Designing a minibinder for a YokE-like PH domain

How does a helical binder grip a surface made largely of loops? On this YokE-like PH domain-containing protein from Desulfitibacter, exposed backbone groups need hydrogen-bond partners, while the greasy side chains between them need shelter from water. All structures and binding changes here come from computer predictions, not measurements.

Target sequence: MHEFLENLYPKFDKVFKNSVKMTEVTVFSLQLTTKCALIMTNKSIYLLKKSFFGGVKAINFPLNKIELKVTGNELKIIADQYDANIKILDNRKVSLLNMALEKFIQFKNKPQI

Starting binder: MIDIIEQVANFVEYNSFQVERFIKKIRKNGDSEAGKKLKKQLKKYLKLMEYYKEELIEELLEEEA

Modelled complex:
Amino acid sequence: MHEFLENLYPKFDKVFKNSVKMTEVTVFSLQLTTKCALIMTNKSIYLLKKSFFGGVKAINFPLNKIELKVTGNELKIIADQYDANIKILDNRKVSLLNMALEKFIQFKNKPQI
Amino acid sequence: MIDIIEQVANFVEYNSFQVERFIKKIRKNGDSEAGKKLKKQLKKYLKLMEYYKEELIEELLEEEA
Repeated sequence: MHEFLENLYPKFDKVFKNSVKMTEVTVFSLQLTTKCALIMTNKSIYLLKKSFFGGVKAINFPLNKIELKVTGNELKIIADQYDANIKILDNRKVSLLNMALEKFIQFKNKPQI
Repeated sequence: MIDIIEQVANFVEYNSFQVERFIKKIRKNGDSEAGKKLKKQLKKYLKLMEYYKEELIEELLEEEA
């Protein structure tokens, strides 16, 4: 039961599609919580969060400018001037996240065009 | 895991919005230099999609073993 590309909630999907560069291929998409989604393309990691006002905001980092670490049921995100912890209560989502981390490491180690 | 075909189809569908974007821009630019450049970029994008699609297939087949 492995799904690399989950359908995001509609508002998250719209924001991601408006944020992603036309030349990027989405490789992994995960709705981590009701307020947070993580998407990886061949070039970047996109983090989508529901803002204070209820809208969804996107930030992104090149694959070589971000670190992702999973400890138990927490995802730690570390980038330049950005540090976040996301707790994931759904064990199935944690399994998917661990698979995403493996793919992230593969892409980091052999960047293609 | 029985759903390798379904996961591959989902990958193509998920990324098809970028192909749609390319096509819309190409129609808008016609036979101009910008239109010709966009056609080249679309071809490059389609090859890139195929590359990652094949990588996905390989990974899913390895997981079945």

The binder has 65 residues and meets the target with two helices. Each mutant is made from the template, meaning the best design so far, and every substitution is in the binder.

Summary for Q7→V with Y52→N: a predicted neutral change. Valine in the first helix gives up a hydrogen bond to the backbone of target H2. In the second helix, asparagine trades the ring's contacts with target V25, N42 and F107 for a hydrogen bond to target Q112, which may compensate. The starting design remains the template.

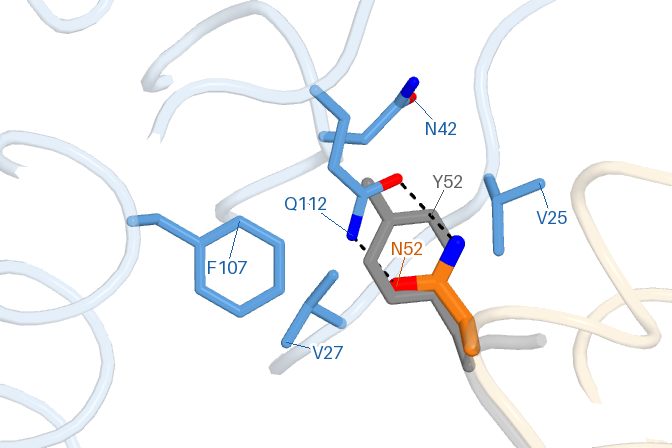
Y52→N near target V25, N42, F107 and Q112, with the old side chain gray, the new one orange and target residues blue. Each close-up shows one of several predicted models, with close polar atoms joined by dashes; only those that persist from model to model count as bonds in the text.

With F11→I, F22→G and Y51→F, predicted binding deteriorates sharply. Isoleucine reaches target L5 but no longer V25, and glycine all but lets go of target M22. Lost hydrophobic cover probably outweighs the new contact between binder F51 and target I113.

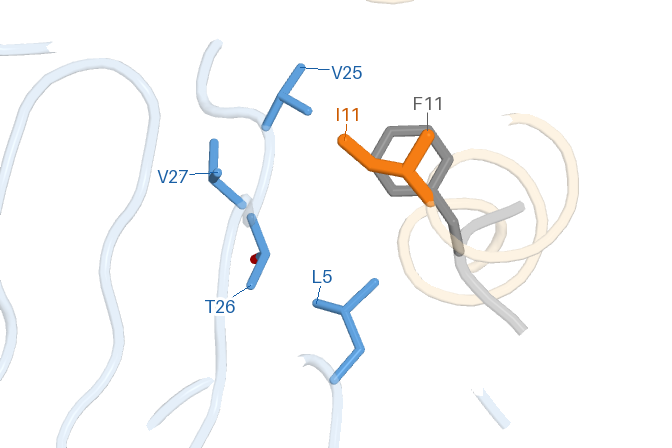
F11→I beside target L5 and V25.

As a variant of the template, K25→D with L60→D is a weaker predicted binder. The lysine lies against target M22, which the short, charged aspartate hardly reaches. Position 60, previously without a steady contact, only grazes target H2. Aspartate also tends to destabilize helices, which may contribute.

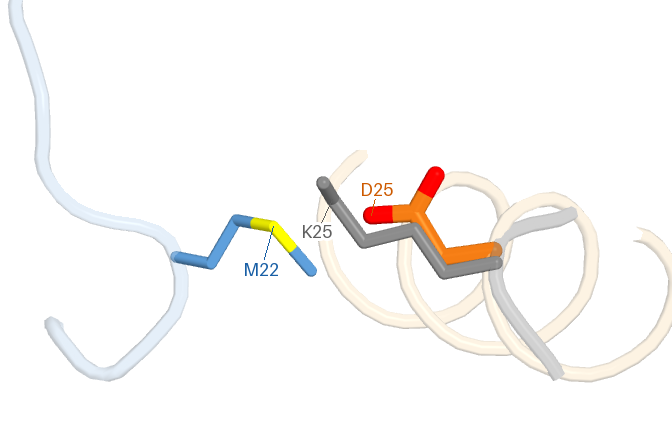
K25→D beside target M22.

Summary for F11→D, R21→E and Y45→F: a large predicted setback. Aspartate puts a charge against target L5 and loses V25. Glutamate nearly leaves target M22 and drops arginine's bond to the target K17 backbone, while phenylalanine lacks the hydroxyl that bonds to the target E24 backbone. Any of these could be costly.

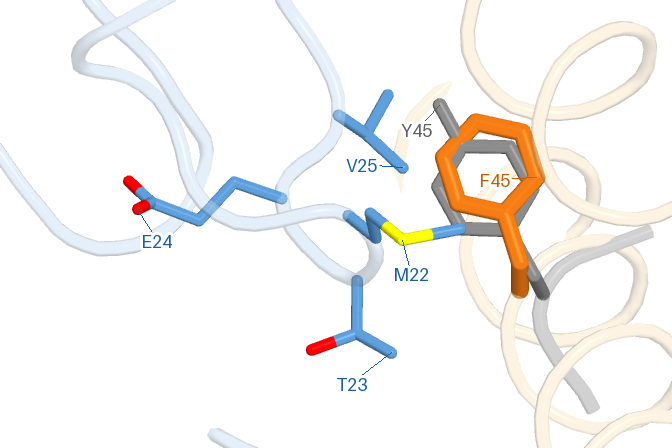
Y45→F alongside target T23, E24 and V25.

With N15→H and L56→F, modelled binding falls below the template's. Histidine keeps the backbone bond to target T26 and also touches V25, while position 56 shifts from target F4 to E3 and L5. Elsewhere, binder F11 loses target V25 and binder R21 loses its backbone bond, so the larger rings may disturb the fit.

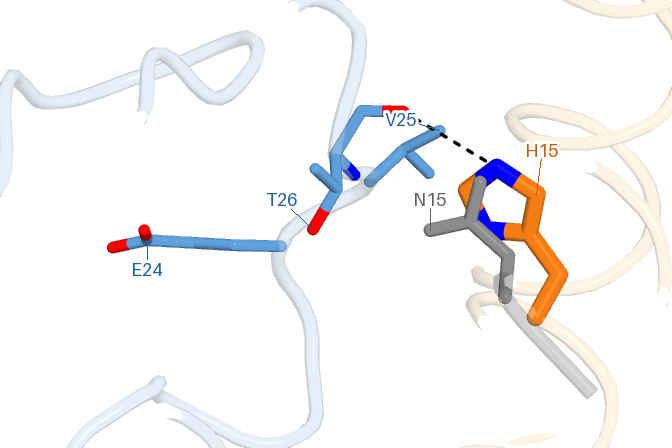
N15→H near target E24, V25 and T26.

The mutant carrying Q7→G and L56→V is expected to be a much weaker binder. Glycine forfeits the bond to the target H2 backbone, and valine meets target M1 instead of F4. That bond also disappears in the neutral mutant containing Q7→V, so glycine's flexibility or the smaller side chain at 56 is the likelier cause.

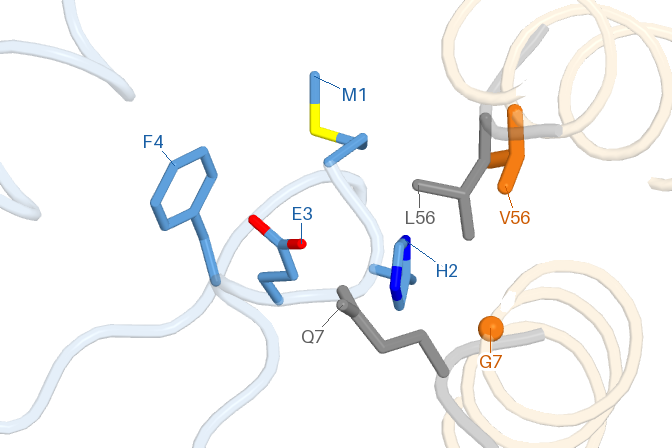
Q7→G and L56→V around target M1, H2, E3 and F4.

Summary for F11→E, F17→L and Q18→E: a large setback in predicted binding. This mutant cannot be placed reliably on the target, so its contacts are unknown. Plausibly, glutamate suits neither the hydrophobic target L5 and V25 nor the target backbone at K21 and E24, where glutamine can donate hydrogen bonds.

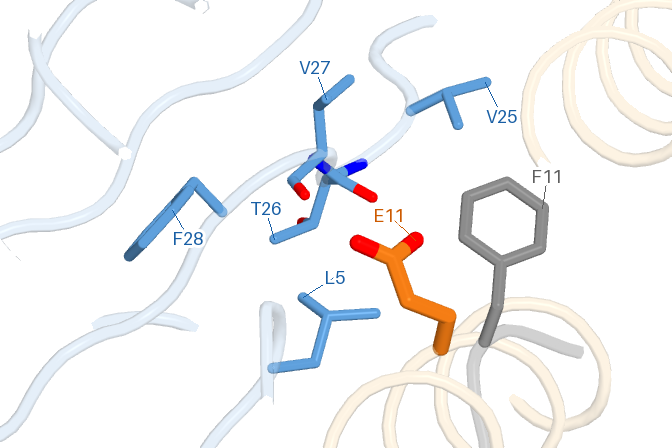
F11→E laid onto the template's pose, near target L5 and V25.

With F11→Y, Q18→L and R21→W, computed binding drops steeply. Tyrosine retains target L5 and V25, and both leucine and tryptophan still touch target M22. Their positions lose the hydrogen bonds to the target backbone at K17, K21 and E24, however, suggesting that greasy contact alone cannot hold this loop.

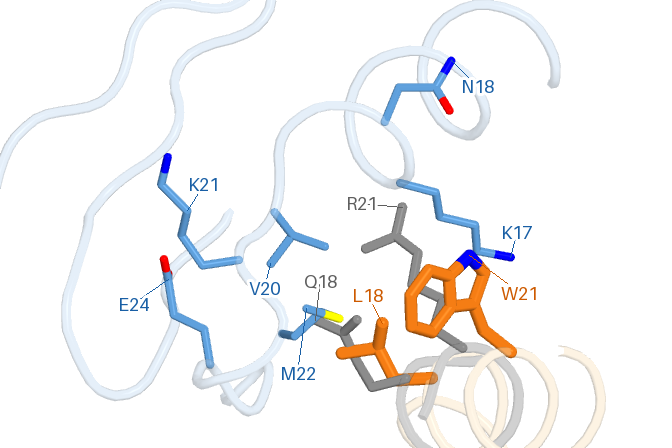
Q18→L and R21→W near target K17, K21, M22 and E24.

As a variant of the template, Q7→T with F11→M and E59→W is a far weaker predicted binder. The original residues bond to the target H2 backbone, cover target L5 and V25, and form a salt bridge with target K103, respectively. No dependable arrangement emerges for the mutant, so contacts cannot tell us which change matters.

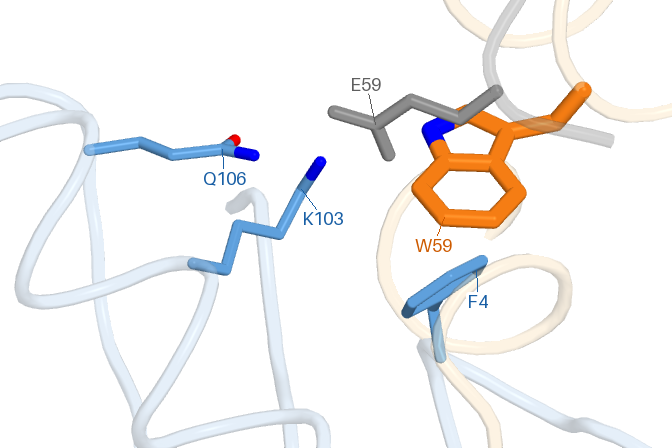
E59→W overlaid on the template's pose, near target F4, K103 and Q106.

Summary for M49→L with Y52→F: no clear change in predicted binding. Leucine still meets target V25, and phenylalanine keeps target V25, N42 and F107, so the hydroxyl at 52 looks dispensable. Binder Y45 loses its backbone bond to target E24 without evident cost.

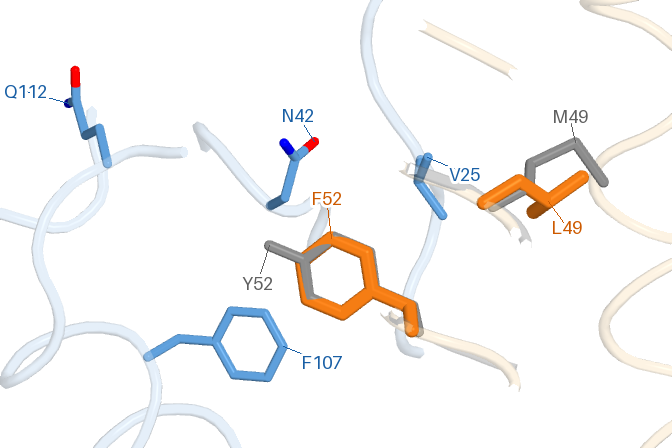
M49→L and Y52→F near target V25, N42 and F107.

With Q18→N and F22→Y, predicted binding improves over the template. The shorter asparagine preserves the bonds to the target backbone at K21 and E24. Tyrosine keeps a ring against target M22 and adds a hydrogen bond to that residue's backbone, apparently satisfying both the greasy and polar sides of the loop. Farther away, binder Q7 gains backbone bonds to target F4 and L5, although binder R21 loses its bond to target K17. Neither substitution is tested alone, and both enter the new template.

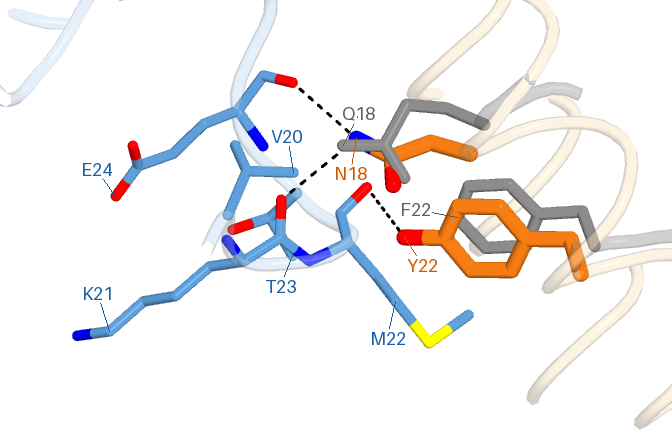
Q18→N and F22→Y along target K21, M22 and E24.

Built on that template, the mutant with M1→S, N10→K and Y14→R is a stronger predicted binder. Lysine exchanges a backbone bond to target L5 for side-chain contact there and a salt bridge with target E3. Arginine surrenders tyrosine's hydrogen bonds to target S29 and the E6 backbone, but keeps target F16 and T26, reaches L8 and pairs with D13. Long, positive side chains may suit this patch because they can lie across hydrophobic residues and end at an acid. Position 1 has no steady contact before or after. All three substitutions carry forward.

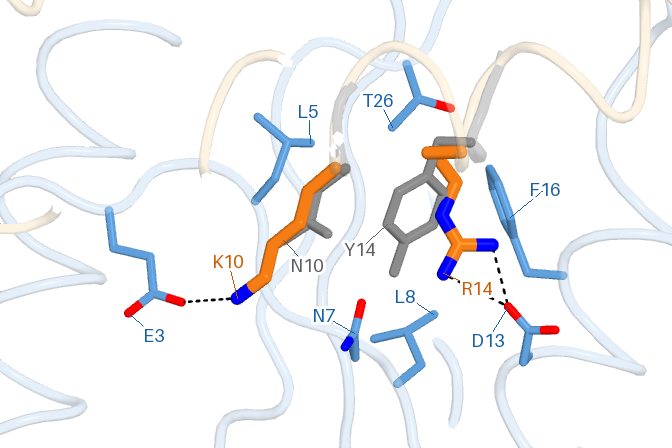
N10→K and Y14→R among target E3, L5, L8, D13, F16 and T26.

Summary for F17→V with E33→K: a neutral change in modelled binding. Valine touches target K17 as phenylalanine does, so the ring seems unnecessary, and position 33 stays off the interface. The template is unchanged.

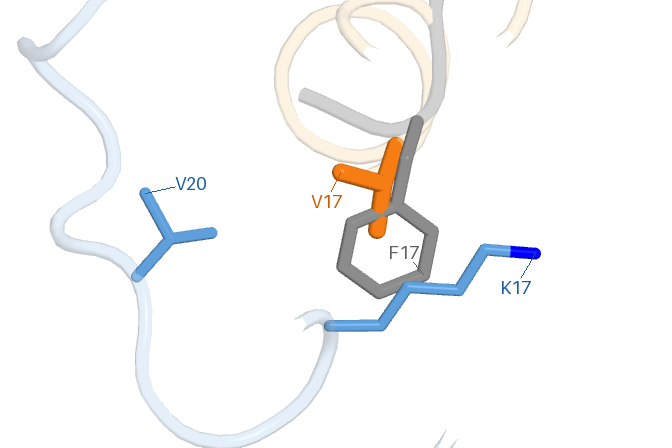
F17→V beside target K17 and V20.

With R21→K and E63→M, predicted binding holds steady. Lysine stays against target M22, with the backbone bond moving from target V20 to K17. Methionine loses a hydrogen bond to target H2 but adds contact with target F4 and M99. These look like even trades, and neither is kept.

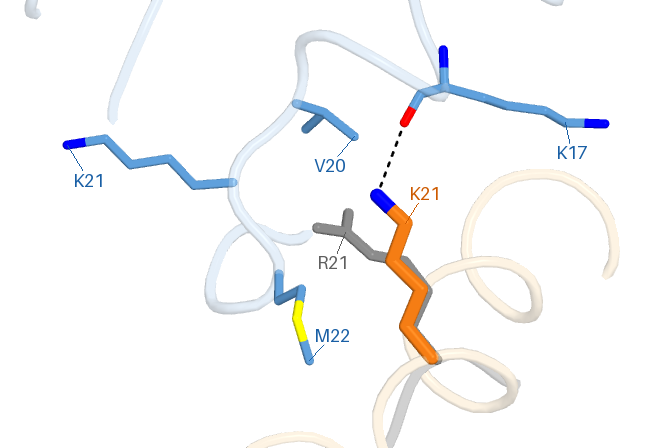
R21→K near target K17, V20 and M22.

As a variant of the template, K25→L with Q41→E and E62→A is predicted to bind about equally well. Leucine maintains the contact with target M22, suggesting that lysine's carbon chain matters more there than its charge. Positions 41 and 62 have no lasting target contact in either form, and the template stands.

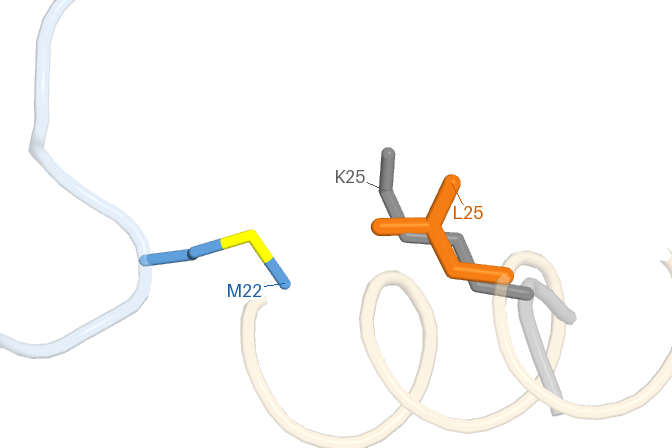
K25→L beside target M22.

Summary for K44→E with E54→N: another predicted neutral change. Neither position steadily touches the target before or after, which probably explains why altering their charges does so little.

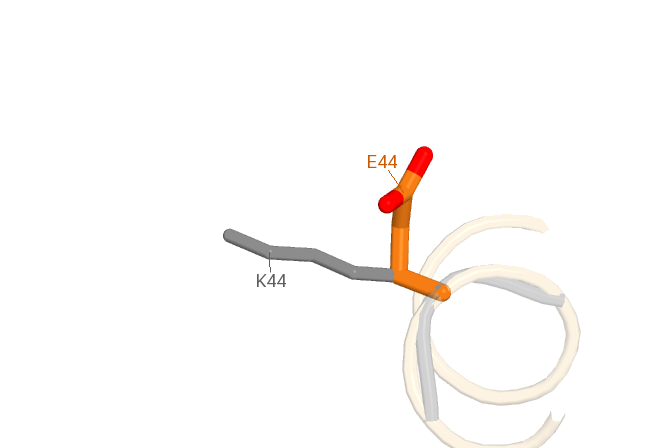
K44→E, with no target residue close enough to be drawn.

The best design overall carries M1→S, N10→K, Y14→R, Q18→N and F22→Y. Its interface is modelled with confidence, and it is predicted to bind far better than the starting binder.

Final sequence: SIDIIEQVAKFVERNSFNVERYIKKIRKNGDSEAGKKLKKQLKKYLKLMEYYKEELIEELLEEEA

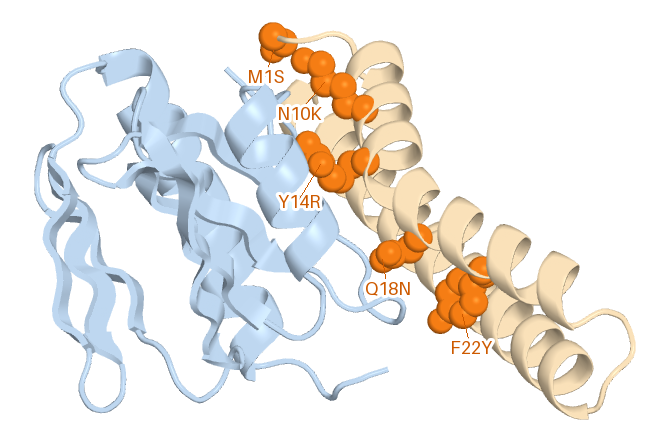
The whole final complex, with the target pale blue, the binder pale orange and side chains that differ from the start as orange spheres.

For this target, the predictions favor a binder that combines hydrophobic cover with hydrogen bonds to loop backbone. Around target M22, that means asparagine at binder position 18 together with tyrosine at 22, backed by arginine or lysine at 21 and lysine or leucine at 25. Earlier in the helix, they favor long, positive side chains at 10 and 14, facing target E3 and D13, while the amides of binder Q7 and N15 hold more backbone. Phenylalanine at 11 spans target L5 and V25 and seems worth keeping: every mutant replacing it fares far worse, though each also carries other substitutions.

On the second helix, binder Y45, L48, M49 and Y52 surround target V25, binder L56 covers target F4, and binder E55 and E59 pair with target K110 and K103. Positions 49 and 52 tolerate the changes tried, as do 17 and 63. The predictions lean against glycine in the contact helix, acidic side chains next to target L5, V25 or M22, and purely greasy replacements for the amide that holds the target's M22 loop.